Side-chain changes in an antibody against a PilZ domain protein

The target is a PilZ domain-containing protein from Brevundimonas, possibly a single domain of the full protein. Its site combines strands and neighbouring loops, with many charged side chains among the hydrophobic ones.

Target sequence: MSIERRLEPRSAIEGRALIVAPAVEHTCRLIDQSRSGLRIRLDRSVSLPREGFIVDLPTGIATPVQIVWQKGMEAGLKRTGEGATLRGLVPSRLIAVRDAWQRAGGR

Starting antibody Fv: VH: QITLKESGPTLVKPTQTLTLTCTFSGFSLSNGDVDISWIRQPPGKALEWLASIGYDDGGENNPSLKSRLTVTKDTSKNQVVLTMTNMDPVDTATYYCARSLEDPTVAVGFDIWGQGTLVTVSS VL: DIQMTQSPSSLSTSVGDRVTITCRASQDIDSGFAWYQQKPGKAPKLLIYAADNLQSGVASRFSGSGSGTDFTFTISSLQPEDVATYFCQQIYQYPYTFGQGTKLEIK

Predicted structure:
């Protein structure tokens, strides 16, 4: 009996994203996802903090995440809240995240 | 039915290169869902992770042994191969291959292990 | 590297007793943590994954708890077949590391 029966279904995805936290701002690619989380690949091996945001670069949707594992250039992220748009007015807690998205070319 | 089995020499002389093969069935490395790792255990001592390989051809090696280890795969034969150079008596251990599931939100342990093979390094 | 410090190194107790083994990670590993049982001459057997999930086919007297740095393994009522060495592992990041083990014996 395998662990696979207890895990959420996964689907491959493709896309450009930005992982953002205090002192962290790195582009990454989305690899796959489940209902509750995402797997990403970074361009380089970097240490990620426990919590942060994942920003879909084309859409400007920022989703709060928890880093649940980090192996080589890949990381597993658990979604901890709903995505929010960085376009227009944002709550004060998201201003730094929007600034990072704009530095990465977001509009 | 998922199985893993280690094969290779059981006696190696110091300075020789060890090559071990893990033959597996019942799953694939091609879709990024599964990694295979090599783990060793000296008699009466703790387990030590050596290397992992999955979808990516390059794998990941324990940095404490980095220059001595090469892990490769042959997906057409359902095999993963560990090569370890410059063997020394301190490398005497039972060598295991084991699999782990890769999942976005769960760091899963090694759910399936081979039986292990004792490799003795002695002159 | 993440060090896993396991306690105690050995334990001798009676059938029916509650057994508690602890493991501490040198840094936050969230729930990237597993417990194994190993009997002499055998490969390790996964008992608990993601800190507190019982592996399929494992007896319900085994349990795990904890998150972050401090983890606990419990056998609610020790049985004769539970004589083994138990060890913890982090699978949060490379290199994967194991505790030194706890040898469990019956008086």
């Amino acid at each position: 009996m395998s662990i696979e029966r207890r895990l959420e279904p996964r689907s491959a995805i493709e896309g450009r994203a930005l992982i953002v936290a205090p002192a962290v701002e790195h582009t990454c690619r989305l690899i796959d996802q489940s209902r509750s989380g995402l797997r990403i690949r970074l361009d380089r091996s970097v240490s990620l903090p426990r919590e942060g945001f994942i920003v879909d670069l084309p859409t400007g949707i920022a989703t709060p995440v928890q880093i649940v594992w980090q192996k080589g250039m890949e990381a597993g992220l658990k979604r901890t809240g709903e995505g929010a748009t960085l376009r227009g007015l944002v709550p004060s807690r998201l201003i730094a995240v929007r600034d990072a998205w704009q530095r990465a070319g977001g509009r | 039915q998922i199985t893993l089995k280690e094969s290779g020499p059981t006696l190696v002389k110091p300075t020789q290169t060890l090559t071990l093969t893990c033959t597996f069935s019942g799953f694939s490395l091609s879709n990024g869902d599964v990694d295979i790792s090599w783990i060793r255990q000296p008699p009466g001592k703790a387990l030590e992770w050596l290397a992992s390989i999955g979808y990516d051809d390059g794998g990941e090696n324990n940095p404490s042994l980095k220059s001595r280890l090469t892990v490769t795969k042959d997906t057409s034969k359902n095999q993963v191969v560990l090569t370890m150079t410059n063997m020394d008596p301190v490398d005497t251990a039972t060598y295991y291959c084991a699999r782990s599931l890769e999942d976005p939100t769960v760091a899963v342990g090694f759910d399936i292990w081979g039986q292990g093979t004792l490799v003795t390094v002695s002159s | 590297d993440i060090q896993m410090t396991q306690s105690p190194s050995s334990l001798s107790t009676s059938v029916g007793d509650r057994v508690t083994i602890t493991c501490r990670a040198s840094q936050d590993i969230d729930s990237g943590f597993a417990w194994y049982q190993q009997k002499p001459g055998k490969a390790p057997k996964l008992l608990i994954y993601a800190a507190d999930n019982l592996q399929s086919g494992v007896a319900s007297r085994f349990s795990g708890s904890g998150s972050g740095t401090d983890f606990t393994f419990t056998i609610s009522s020790l049985q004769p077949e539970d004589v083994a060495t138990y060890f913890c592992q982090q699978i949060y990041q490379y290199p994967y590391t194991f505790g030194q083990g706890t040898k469990l014996e019956i008086k």

Numbering runs sequentially along each chain and follows no antibody convention. The target's strands present Asp32, Arg39, Val68, Trp69 and Lys71, while its loops supply Leu7, Arg10, Ser36 and Arg50. All structures here are computed predictions, and all outcomes are calculated from their interfaces, not measured. Each step makes one change to the template, the best design so far, and is compared with it.

1. Heavy Val106, which rests against target Leu7 from CDR-H3, changes to Thr. The change is predicted to be neutral and is not kept. Threonine also meets Leu7, probably because it has nearly the shape of valine.

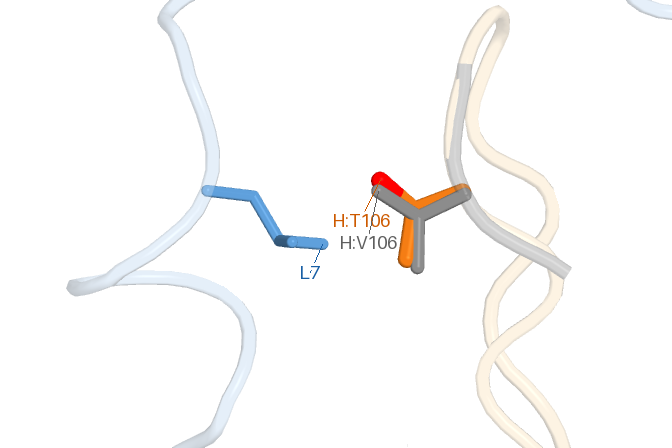
Heavy Val106 to Thr is shown beside target Leu7, with the old side chain gray, the new one orange and the target blue. Here and below, any dashes link polar atoms that lie close in one sampled model; the discussion ignores those that don't recur across predictions.

2. Light Gly32, in CDR-L1, has no steady target contact and changes to Ala. The variant ranks better and becomes the template. Alanine only grazes target Val68, while heavy Thr105 gains a hydrogen bond to target Ser36. The methyl group may help mainly by steadying the loop.

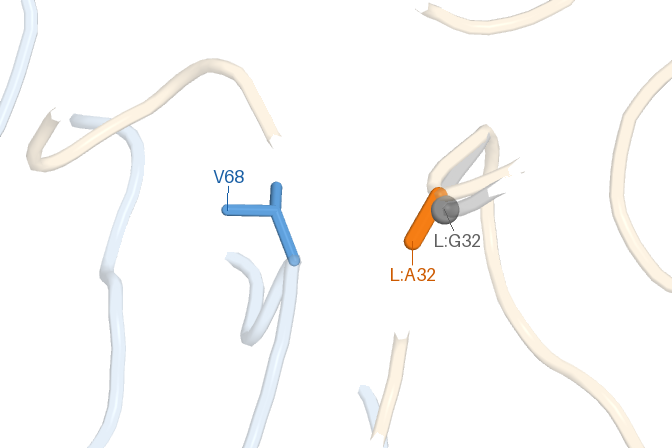
Light Gly32 to Ala is shown with target Val68.

3. Light Tyr94, lying against target Lys71 in CDR-L3, changes to Ala. Predicted binding is far weaker, and the template stands. The antibody can no longer be placed reliably, suggesting that a methyl group cannot replace the ring's broad contact with lysine.

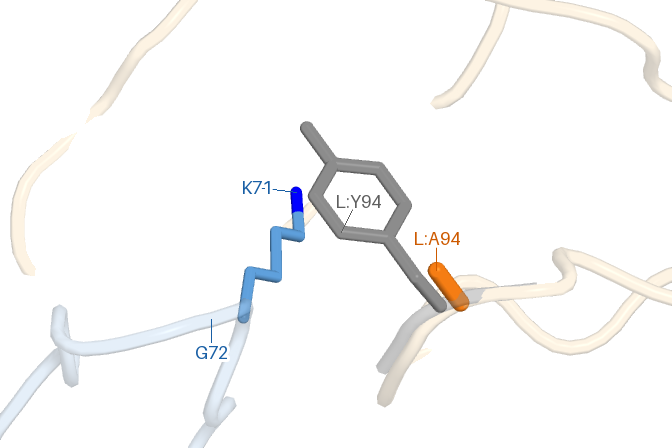
Light Tyr94 to Ala is laid onto the template's pose near target Lys71 and Gly72.

4. Heavy Val108, a CDR-H3 contact for target Ile3, changes to Pro. The variant ranks far worse and is dropped. No dependable complex emerges; proline restricts the backbone and lacks an amide hydrogen, so it may distort the loop.

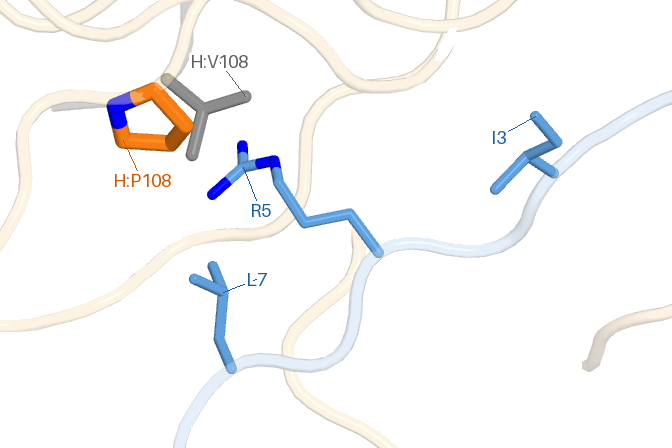
Heavy Val108 to Pro appears with target Ile3, Arg5 and Leu7.

5. Light Tyr92 changes to Gly. This CDR-L3 tyrosine covers target Val68 and Trp69, and its backbone hydrogen-bonds to that of target Gln70. The change is predicted to be strongly deleterious, so tyrosine stays. The binding arrangement becomes uncertain, plausibly because glycine removes the ring and loosens the backbone.

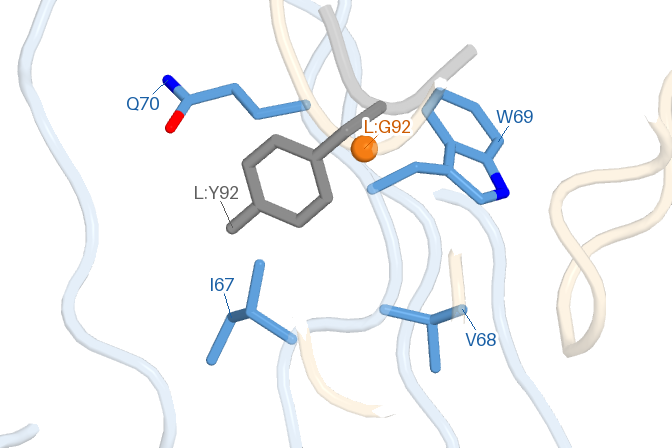
Light Tyr92 to Gly appears with target Val68, Trp69 and Gln70.

6. Heavy Asp111, in CDR-H3, changes to Tyr. The aspartate touches target Ile3 and lies near the like charge of target Glu4. The variant ranks worse and is set aside. Tyrosine keeps Ile3 and hydrogen-bonds to Glu4, but heavy Thr105 loses its bond to target Ser36 and light Asp30 leaves target Val68. These losses may outweigh the local gain.

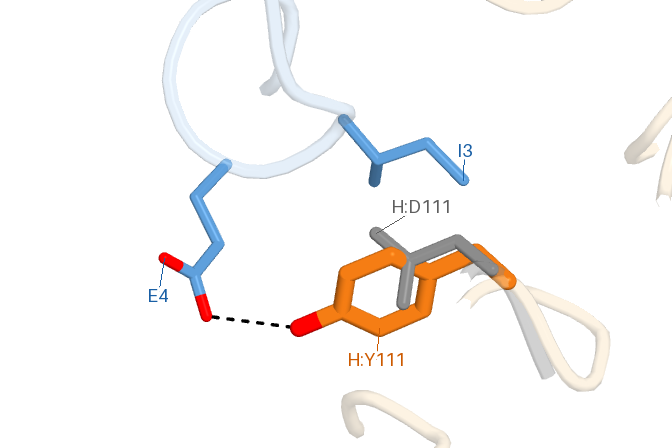
Heavy Asp111 to Tyr is shown with target Ile3 and Glu4.

7. Light Asp28, which forms a salt bridge from CDR-L1 to target Arg50, changes to Trp. Predicted binding is about the same, and the template is unchanged. Tryptophan lies against Arg50, and light Tyr92 gains contact with target Ile67, perhaps offsetting the lost charge pair.

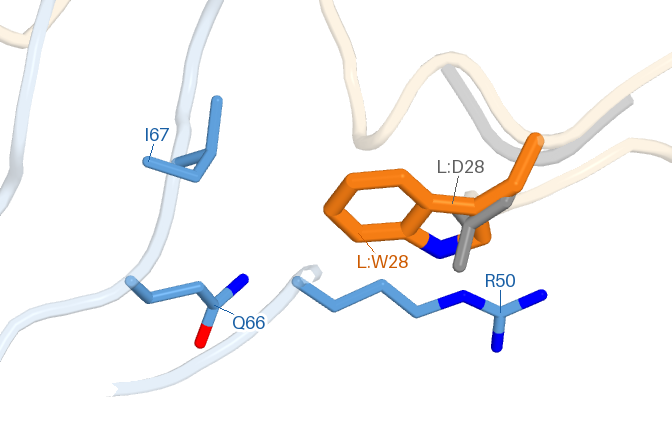
Light Asp28 to Trp appears with target Arg50, Gln66 and Ile67.

8. Heavy Thr105, in CDR-H3, changes to Ile. Threonine sits against target Ser36, Gly37 and Lys78 and hydrogen-bonds to the serine. The variant is expected to be a weaker binder and is not kept. Isoleucine retains these neighbours without the bond, and heavy Pro104 loses target Arg39. A larger, nonpolar group seems to fit less well.

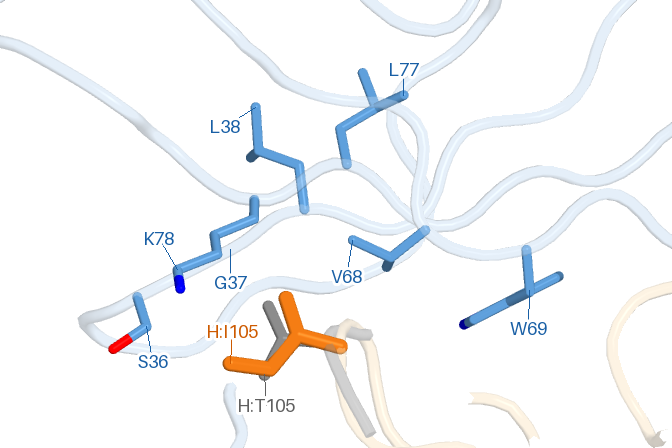
Heavy Thr105 to Ile is shown with target Ser36, Gly37 and Lys78.

9. Light Tyr92, the ring over target Val68 and Trp69, now changes to Arg. The variant ranks far worse, leaving the template in place. As with glycine, no reliable placement is found, which suggests that this patch needs an aromatic surface and that length is no substitute.

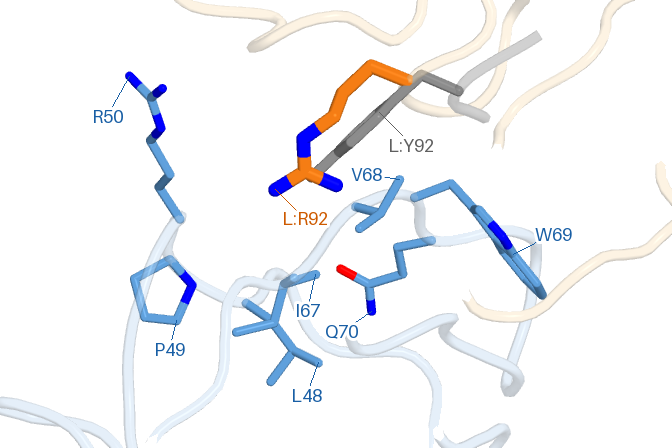
Light Tyr92 to Arg appears with target Arg50, Val68 and Trp69.

10. Heavy Pro104 changes to Ala. This CDR-H3 proline nestles among target Arg10, Gln33, Leu38 and Arg39, with backbone hydrogen bonds to target Trp69 and Leu77. Predicted binding is much weaker, and proline stays. Alanine reaches only Leu38 and Arg39, and heavy Thr105 loses its bond to target Ser36 and its contact with target Lys78. The ring probably both fills space and positions its neighbour.

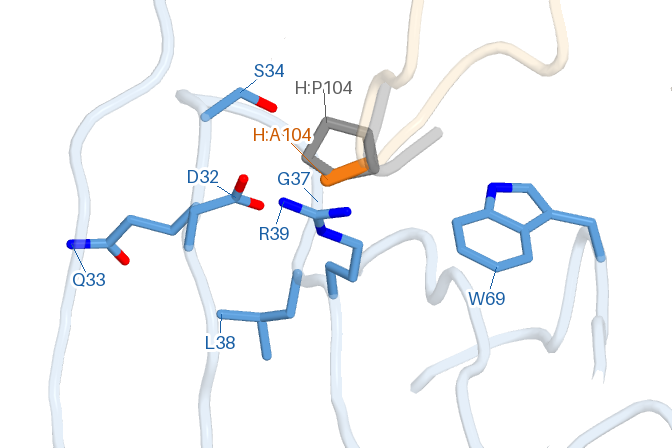
Heavy Pro104 to Ala is shown with target Gln33, Leu38 and Arg39.

11. Heavy Asp33, salt-bridged from CDR-H1 to target Arg10, changes to Pro. This is predicted to be highly deleterious and is discarded. Proline touches Arg10 but cannot pair with its charge, and heavy Pro104 slips from target Gln33 and Arg39. Both the missing charge and the constrained backbone may contribute.

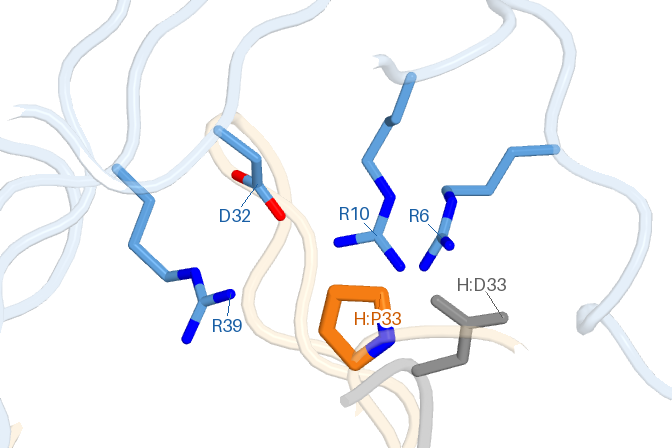
Heavy Asp33 to Pro appears with target Arg10, Asp32 and Arg39.

12. Heavy Thr105, against target Ser36, Gly37 and Lys78, now changes to Leu. The variant ranks far worse, so threonine remains. Its complex is too uncertain to interpret. Like isoleucine, leucine adds bulk and removes the hydroxyl, but it also gives up branching at the beta carbon, which may explain the larger penalty.

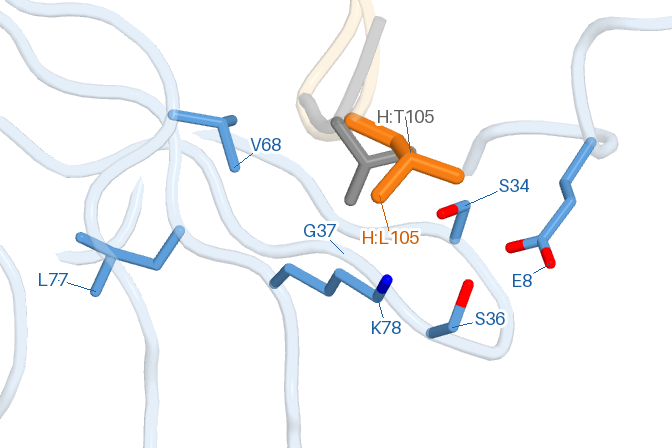
Heavy Thr105 to Leu is shown with target Ser36, Gly37 and Lys78.

13. Light Tyr96, which touches and hydrogen-bonds to target Lys71 from CDR-L3, changes to Gln. The variant ranks about level and is not adopted. Glutamine merely brushes Lys71, and the contacts do not explain why this costs so little.

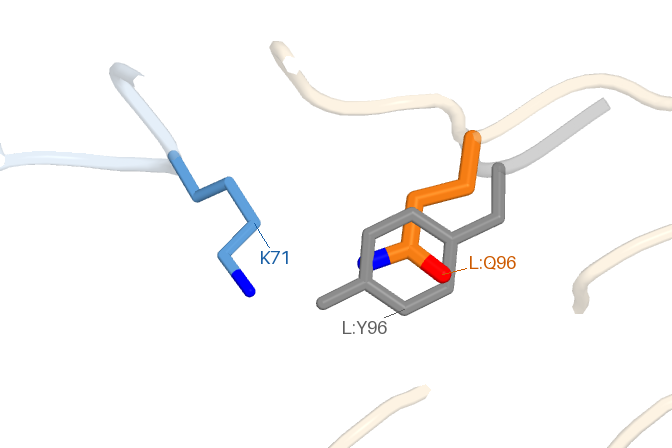
Light Tyr96 to Gln appears with target Lys71.

14. Heavy Glu102, whose CDR-H3 backbone hydrogen-bonds to target Arg10, changes to Phe. Predicted binding is stronger, and this becomes the template. The ring lies against target Trp69 and Lys71, and heavy Asp35 gains a salt bridge to that lysine. Covering the indole and the lysine's hydrocarbon stem probably helps offset losses elsewhere, including the bond from heavy Thr105 to target Ser36.

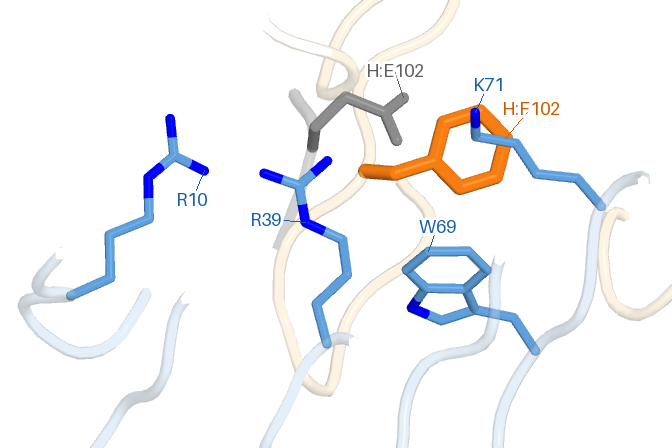
Heavy Glu102 to Phe is shown with target Arg10, Trp69 and Lys71.

15. Heavy Ala107, another CDR-H3 neighbour of target Trp69, changes to Phe. The variant is expected to be a far weaker binder and is dropped. It has no well-defined position on the target, possibly because there is no room for another ring beside Trp69.

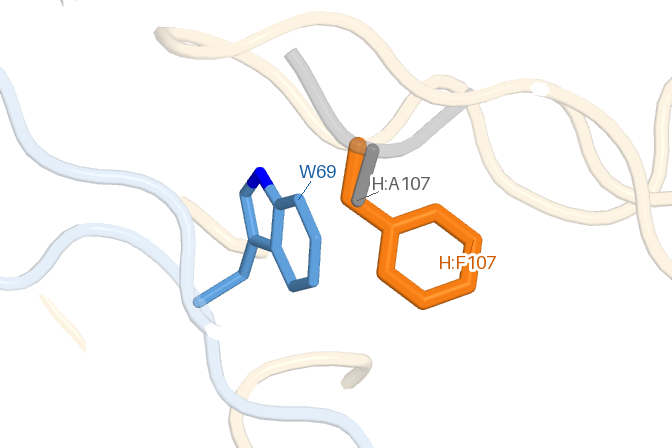
Heavy Ala107 to Phe appears with target Trp69.

16. Heavy Gly32, whose CDR-H1 backbone hydrogen-bonds to target Arg39, changes to Ile. The change is predicted to be beneficial and enters the template. Isoleucine preserves the bond and meets target Asp32, while heavy Tyr55 trades contact with target Arg41 for a hydrogen bond to target Glu74. The added surface and this rearrangement may both help.

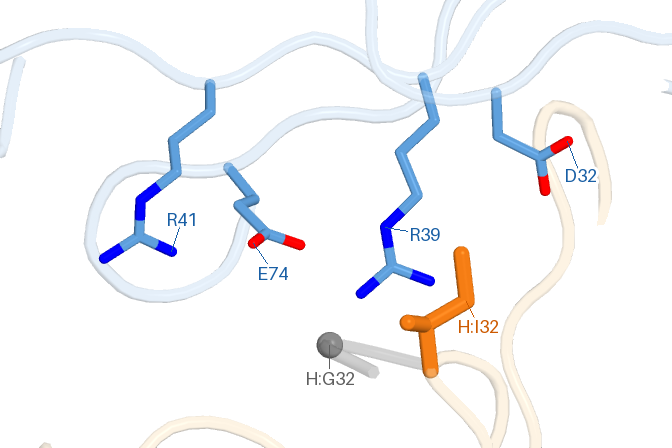
Heavy Gly32 to Ile is shown with target Asp32, Arg39, Arg41 and Glu74.

17. Heavy Glu60, in CDR-H2, makes no lasting target contact and changes to Tyr. The variant ranks worse and is not kept. Tyrosine reaches target Lys71 and Gly72, but heavy Ile32 and Pro104 lose target Asp32, and heavy Asp103 loses target Arg10. The new contact may shift the other loops out of place.

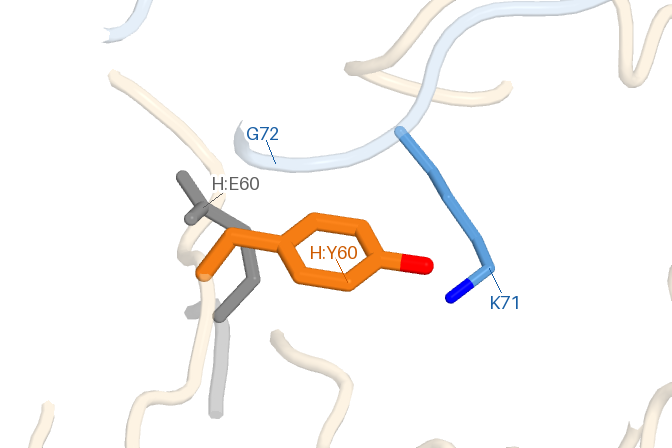
Heavy Glu60 to Tyr appears with target Lys71 and Gly72.

18. Heavy Val106, now only skimming target Arg6 and Trp69, again changes to Thr. Predicted binding is essentially unchanged, and valine stays. Threonine makes just a glancing contact with Trp69, so the hydroxyl probably has little to gain or disturb.

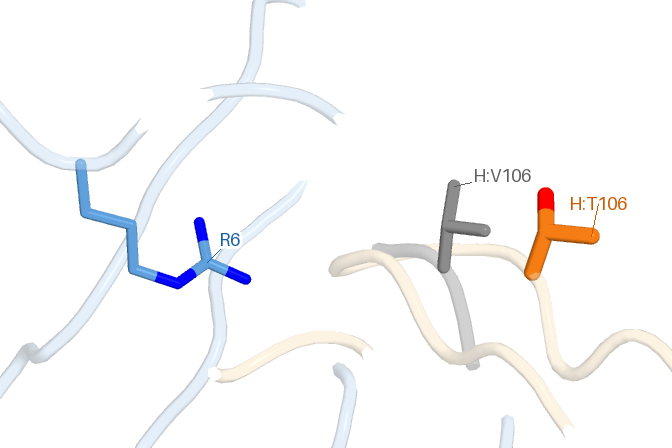
Heavy Val106 to Thr is shown with target Arg6.

The best design of the series is the template from step 16, which carries light Gly32 to Ala, heavy Glu102 to Phe and heavy Gly32 to Ile. It ranks far better than the start, and its interface is predicted with confidence.

Final sequence: VH: QITLKESGPTLVKPTQTLTLTCTFSGFSLSNIDVDISWIRQPPGKALEWLASIGYDDGGENNPSLKSRLTVTKDTSKNQVVLTMTNMDPVDTATYYCARSLFDPTVAVGFDIWGQGTLVTVSS VL: DIQMTQSPSSLSTSVGDRVTITCRASQDIDSAFAWYQQKPGKAPKLLIYAADNLQSGVASRFSGSGSGTDFTFTISSLQPEDVATYFCQQIYQYPYTFGQGTKLEIK

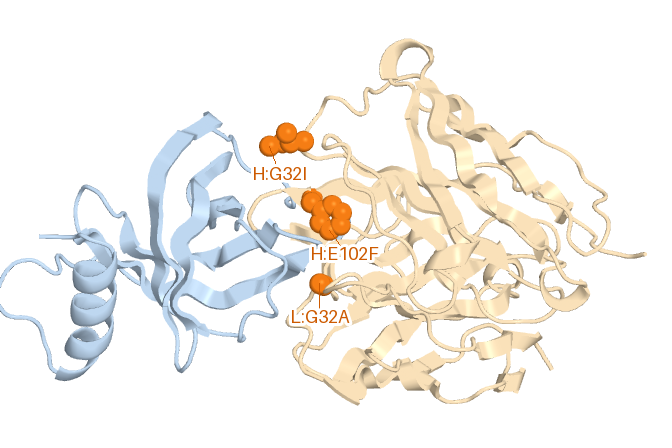
The whole final complex shows the target in pale blue and the antibody in pale orange, with side chains that differ from the start as orange spheres.

Against this target, the predictions favor aromatic rings along the strand from target Val68 to Lys71, supplied by light Tyr92, light Tyr94 and heavy Phe102. In CDR-H3 they also favor compact residues: heavy Pro104, whose backbone pairs with target Leu77, small polar heavy Thr105, and small heavy Ala107 beside target Trp69. Alanine is preferred to glycine at light position 32, as is isoleucine at heavy position 32.

Acidic side chains face the target's positive charges. Heavy Asp33 pairs with target Arg10, and heavy Asp35 and Asp56, neither of them varied here, pair with target Lys71 and Arg41. Light Asp28, light Tyr96 and heavy Val106 each tolerate the replacement tried.

The predictions disfavor removing the rings at light 92 and 94 or heavy 104, enlarging heavy 105 or 107, and placing proline at heavy 33 or 108. They also disfavor tyrosine at heavy 60 or 111, where new contacts come with the loss of existing ones.